The target is a fluoroacetyl-CoA-specific thioesterase-like domain-containing protein from Candidatus Thermoplasmatota.

Target sequence: MLEPGLECEDEFLVTEKHAVDFMGGPGVLSTPSMISMMEEVAWACVEDKLPEGQTTVGVYVCVEHRKPALVGSTVRVKARLTEVQGRLLTFHVEVRLGEDIVGVGEHRRFVIDKDRFLASLR

Starting minibinder sequence: MSYNPEEDLEELKRRLEEALEKTRNENVTVTLQLQVPSPEGDGYAVVRLWVEGGEVKAFVKEYEPDALPDEPVEVKDITVEEAFEILREAAS

Modelled complex:
Amino acid sequence: MLEPGLECEDEFLVTEKHAVDFMGGPGVLSTPSMISMMEEVAWACVEDKLPEGQTTVGVYVCVEHRKPALVGSTVRVKARLTEVQGRLLTFHVEVRLGEDIVGVGEHRRFVIDKDRFLASLR
Amino acid sequence: MSYNPEEDLEELKRRLEEALEKTRNENVTVTLQLQVPSPEGDGYAVVRLWVEGGEVKAFVKEYEPDALPDEPVEVKDITVEEAFEILREAAS
Repeated sequence: MLEPGLECEDEFLVTEKHAVDFMGGPGVLSTPSMISMMEEVAWACVEDKLPEGQTTVGVYVCVEHRKPALVGSTVRVKARLTEVQGRLLTFHVEVRLGEDIVGVGEHRRFVIDKDRFLASLR
Repeated sequence: MSYNPEEDLEELKRRLEEALEKTRNENVTVTLQLQVPSPEGDGYAVVRLWVEGGEVKAFVKEYEPDALPDEPVEVKDITVEEAFEILREAAS
């Protein structure tokens, strides 16, 4: 059952596909990739707790990107469910590198019927 | 598969104002992004506000139903006013 307080965390190796060039040196984690990692953790956090036939889609992001994370670094990405309003799920999301907060913010996902979602992927 | 942002519009305005002030005073970037039903047809739109240095850029990407994120049918720079117009229309 989905209740506020549910919290999940995963680790991601920052690779070249997650990165943008920084003055010709090694790449750093891009903001779009950081957001993708936040979304993935939030999605996974609730996916197996939904009634059969349902999943979530991302509908809102409000995040700060505060510090760089170099390619080759491993970041920790955390999502905490803070509010449930019908089908709307609100998460606090953060990305850390060691003690540093790389990014932090809020992400919202909406619960939908899975068969409509799967049909849209075919 | 659309999210109705009606209750979020005033909150989004506040967050934009806070982001503008914060990015004037701190070296951070703030991204505000919503996925909404397209006002034209049954596709969807992604509206993004990118805030840095006390300035905002706004973009919209339009998609057919079932389109993948890398398959927009239209991408254009818009004003902040246009972004909120799109969001308001999606909420009605």

All structures and binding outcomes here are computed, and none has been checked by experiment.

Trial 1 makes V30→Y in the binder's first strand, where valine only grazes target V63 and E64. The substitution is computed to be strongly unfavorable against the starting design. The variant has no reliable placement on the target, perhaps because an aromatic ring is too large for this spot.

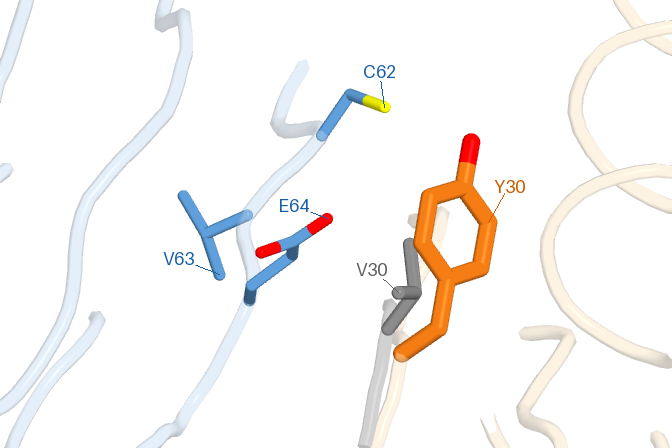
V30→Y beside target C62, V63 and E64, with the old side chain in gray, the new one in orange and target residues in blue. In every panel, a dashed line is a polar contact in that particular model; the discussion ignores those that don't recur across predictions.

Trial 2 makes Y3→D in the binder's N-terminal loop, whose tyrosine rests against target V59 and L88. By the model, the variant is far less likely to bind. No convincing complex emerges. A short, charged side chain is probably a poor replacement for a ring covering hydrophobic residues.

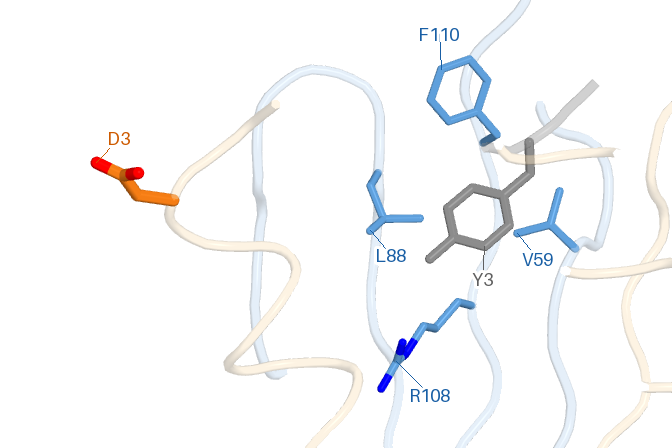
Y3→D laid onto the earlier design's pose, with target V59, L88, R108 and F110.

Trial 3 tests E11→W in the binder's first helix, where glutamate lightly brushes target R108. This is computed to be highly unfavorable, and the binding arrangement becomes uncertain. So faint a contact explains little, though tryptophan may crowd the helix against the target.

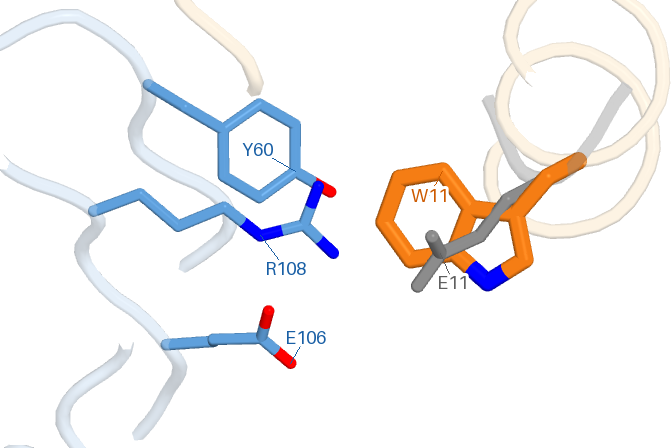
E11→W overlaid on the earlier pose, near target Y60, E106 and R108.

Trial 4 makes K22→Y farther along that helix. The lysine lies against target E64 and forms a salt bridge with it, while sitting near the like charge of target R66. The model makes binding much less likely and cannot place the variant with confidence. A rigid ring may not fit where a slender, flexible chain does.

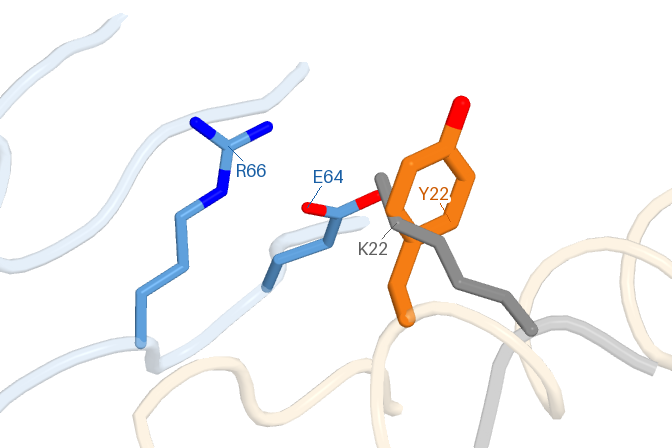
K22→Y overlaid on the earlier pose, beside target E64 and R66.

Trial 5 introduces Q35→P in the binder's first strand, at a backbone hydrogen bond with target V59. The change is computed to be very unfavorable, leaving no dependable bound structure. Proline lacks an amide hydrogen and restricts the backbone, so it probably disrupts pairing between the binder and target strands.

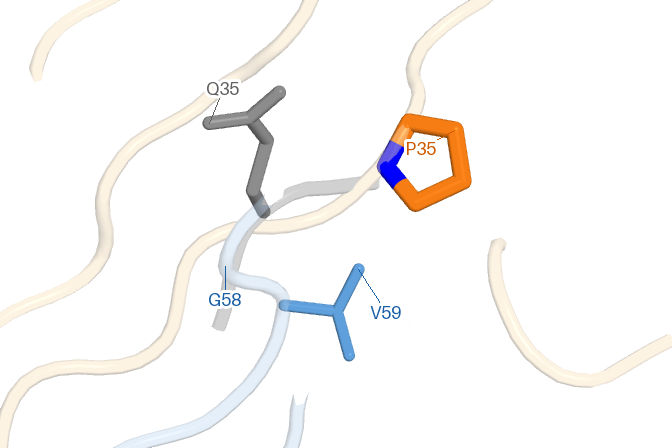
Q35→P laid onto the earlier pose, next to target G58 and V59.

Trial 6 makes Q35→L, replacing the same glutamine whose backbone pairs with target V59. The variant is far more likely to bind, by the model, and replaces the starting design as the running best. Leucine keeps the hydrogen bond and settles against target V59 and L121. The binder also shifts: its S2, D8 and Q33 gain packing with target R122, Y60 and V61, respectively, while its Y3 leaves target L88. The benefit plausibly comes from adding nonpolar contact to an intact strand pairing, together with this repositioning.

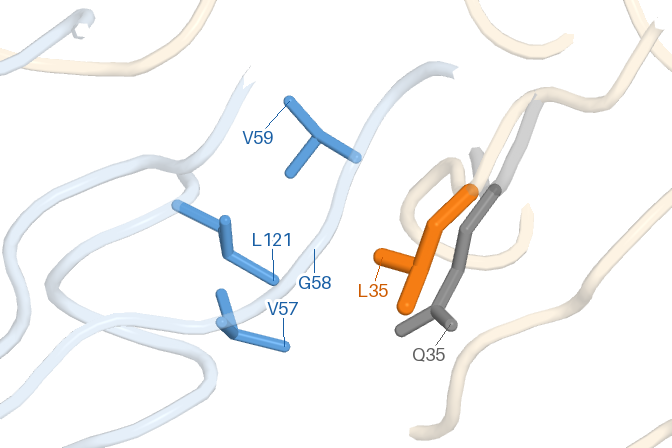
Q35→L with target V57, G58, V59 and L121.

Trial 7 adds V30→L to the running best, where the valine still has only marginal contact with target V63 and E64. The substitution is computed to be strongly unfavorable and yields no trustworthy complex. With tyrosine faring similarly, the position seems to need a small side chain, or valine's strand-favoring beta branch.

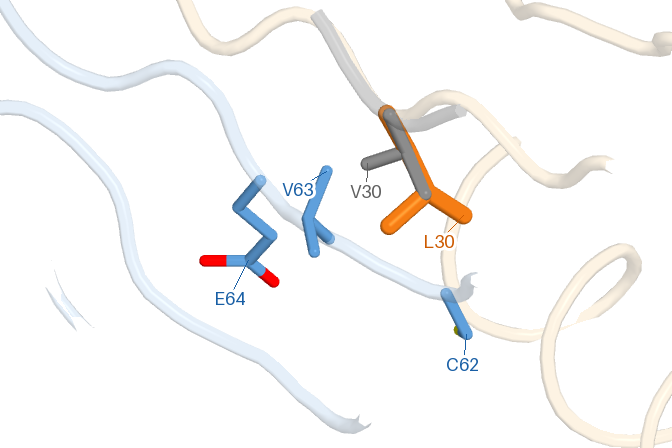
V30→L beside target C62, V63 and E64.

Trial 8 makes D42→G in a binder loop that just reaches target R122. By the model, binding becomes far less likely. Glycine grazes target L121 instead, binder S2 and D8 lose their packing with target R122 and Y60, and binder E11 no longer sits near the like-charged target E106. Glycine may loosen the loop, or the lost negative charge may matter near the arginine.

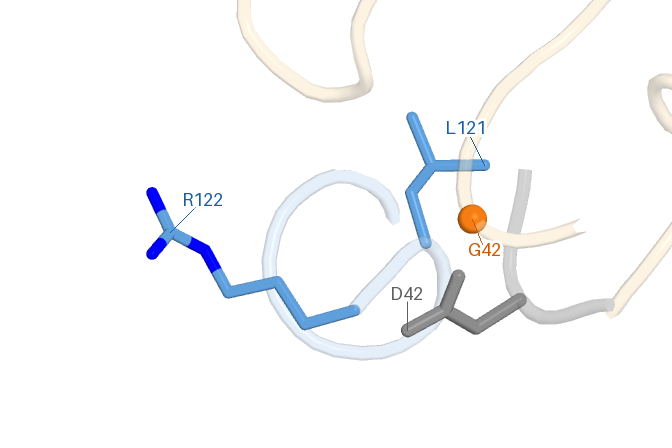
D42→G near target L121 and R122.

Trial 9 tests T31→V in the binder's first strand. This threonine touches target I35 and shares a backbone hydrogen bond with target V63. The change is computed to be about neutral and is not kept. Valine preserves both interactions, although binder S2 comes off target R122. The similar shapes suggest that the hydroxyl contributes little.

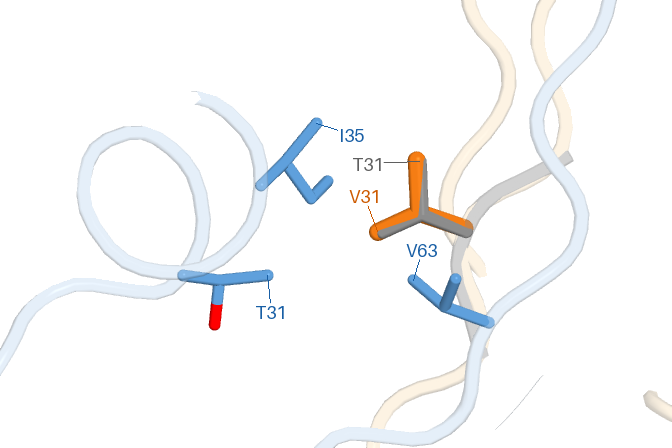
Binder T31→V with the target's T31, I35 and V63.

Trial 10 makes R88→E in the binder's second helix, where arginine has no consistent contact with the target. The substitution is computed to be favorable and joins Q35→L in the running best. Glutamate makes no lasting contact either, so the contacts do not explain the gain. An effect on overall charge or on the binder's own fold is possible.

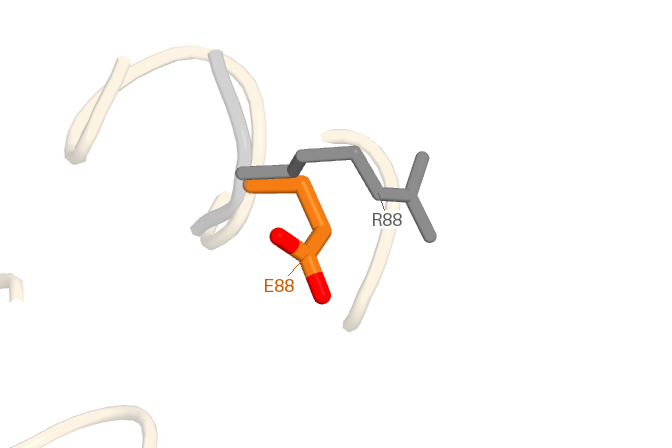
R88→E on the binder, with no target residue near enough to show.

Trial 11 introduces D66→N at a binder loop position with no stable target contact in the running best. The model finds the variant about as likely to bind, and aspartate stays. Asparagine only skims target F117 and L118, presumably too lightly to matter.

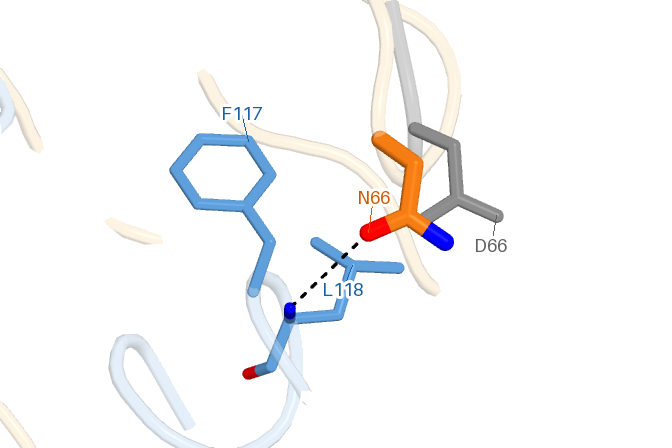
D66→N near target F117 and L118.

Trial 12 makes Y3→F. In the running best, this binder tyrosine nestles against target V59, F110 and L121 and forms backbone hydrogen bonds with target S120 and L121. The change is computed to be unfavorable. Phenylalanine retains only the V59 contact, and binder S2 and D8 lose their packing with target R122 and Y60. The lost hydrogen bonds belong to the backbone, so the hydroxyl may act indirectly, by helping to position the loop.

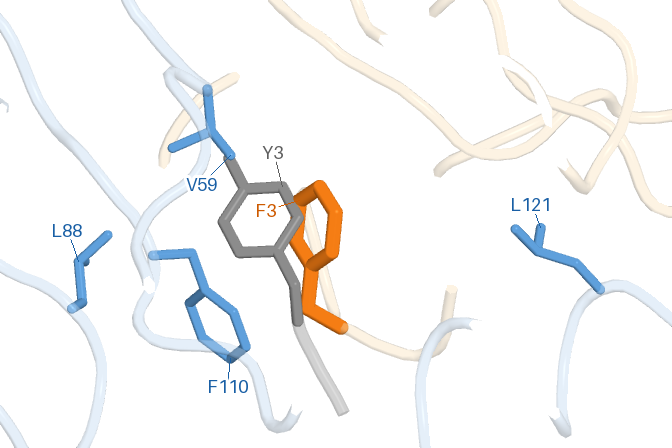
Y3→F among target V59, L88, F110 and L121.

Trial 13 tests S2→E, replacing a binder serine that leans on target R122 and hydrogen-bonds to its backbone. The computed likelihood of binding is essentially unchanged, and the substitution is not carried forward. Glutamate gives up those contacts and merely brushes target F110, which suggests that they are dispensable.

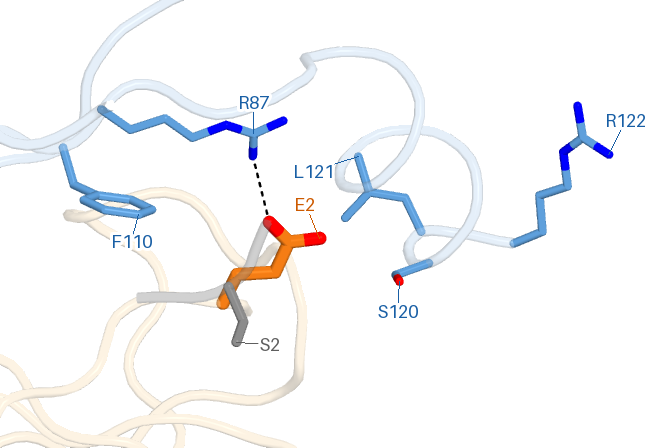
S2→E with target R87, F110, S120, L121 and R122.

Trial 14 makes L35→R, where the binder's leucine contacts target V59 and L121 and pairs with the V59 backbone. The effect is computed to be roughly neutral, so leucine remains. Arginine keeps the backbone bond and lies along target V57 and V59. Binder D66 gains contact with target F117, while binder S2 and Y3 lose packing with target R122 and L121, and binder G43 loses its backbone hydrogen bond to R122. Arginine's long aliphatic stem may stand in for leucine.

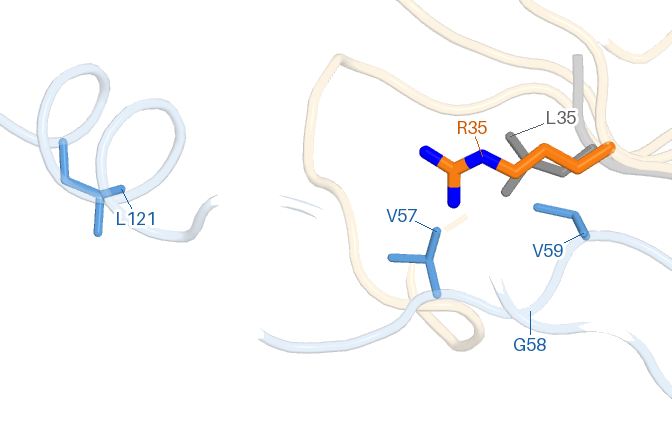
L35→R beside target V57, G58, V59 and L121.

Trial 15 makes K22→M, removing the binder lysine that forms a salt bridge with target E64 close to target R66. By the model, binding is about equally likely, and the running best stands. Methionine still rests on E64, with neither the attraction nor the nearby repulsion. These losses may offset each other, and the contrast with tyrosine suggests that a flexible shape matters more than charge.

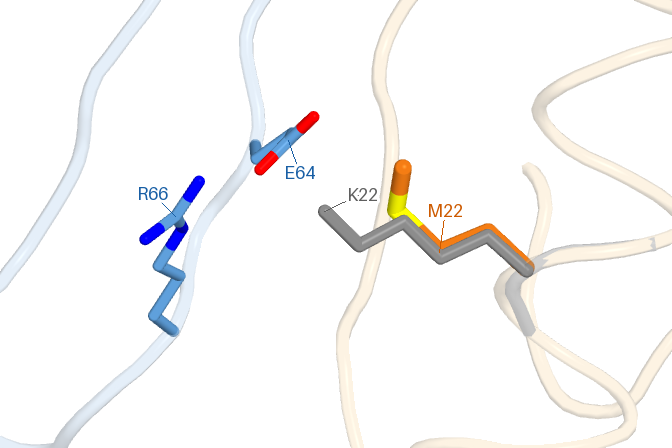
K22→M next to target E64 and R66.

Trial 16 tests D42→E, at a binder residue that now makes a backbone hydrogen bond to target R122. The substitution is computed to make little difference and is not kept. Glutamate has only a glancing contact with target L118, and binder Y44 loses its packing there. Unlike glycine, it preserves the charge and limits backbone freedom, either of which could explain the tolerance.

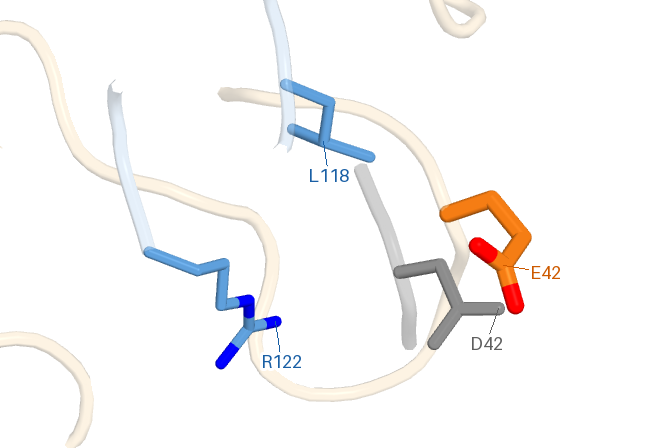
D42→E near target L118 and R122.

Trial 17 makes R15→K in the binder's first helix, where arginine sits against target C62. The variant is about as likely to bind, by the model, and arginine is retained. Lysine makes the same contact, so either long, basic side chain appears to serve.

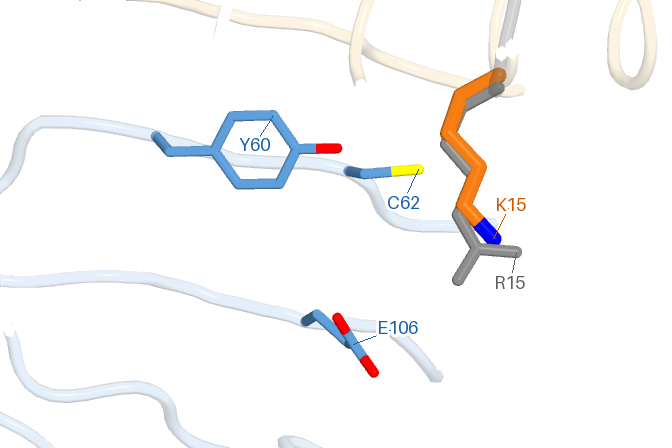
R15→K with target Y60, C62 and E106.

The best design overall carries Q35→L and R88→E. By the model, it is far more likely to bind than the starting design, and its interface is predicted with confidence.

Final sequence: MSYNPEEDLEELKRRLEEALEKTRNENVTVTLQLLVPSPEGDGYAVVRLWVEGGEVKAFVKEYEPDALPDEPVEVKDITVEEAFEILEEAAS

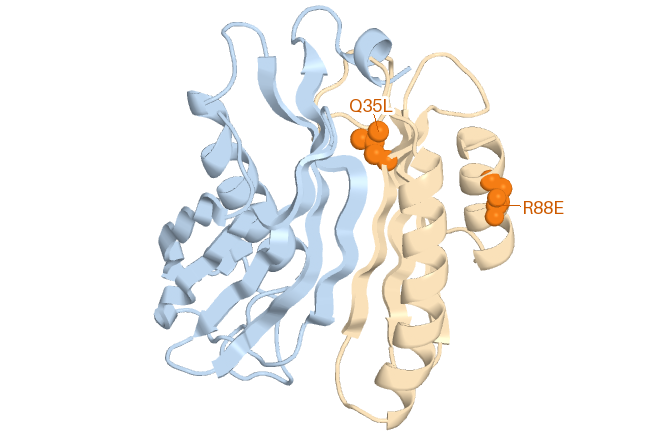
The whole final complex, with the target in pale blue, the binder in pale orange and the side chains changed by Q35→L and R88→E as orange spheres.

The predictions favor a binder that pairs a strand with the target's, through backbone hydrogen bonds from binder positions 29, 31, 33 and 35 to target H65, V63, V61 and V59. Binder L32 and L34 add packing against target C62 and Y60. Position 35 does best with a side chain that also covers target V59, such as leucine or arginine. Position 30 prefers valine, and position 31 accepts threonine or valine.

Around this strand, the predictions favor tyrosine at binder position 3, against target V59, F110 and L121, while binder Y44 covers target F117, L118 and L121. They also favor flexible lysine or methionine at binder position 22, an acidic residue at 42 and, away from the interface, glutamate over arginine at 88. Binder positions 2, 15 and 66 tolerate the substitutions tried. The changes to avoid, by the model, are proline at 35, glycine at 42, aspartate or even phenylalanine at 3, larger side chains at 30, and bulky rings at 11 or 22.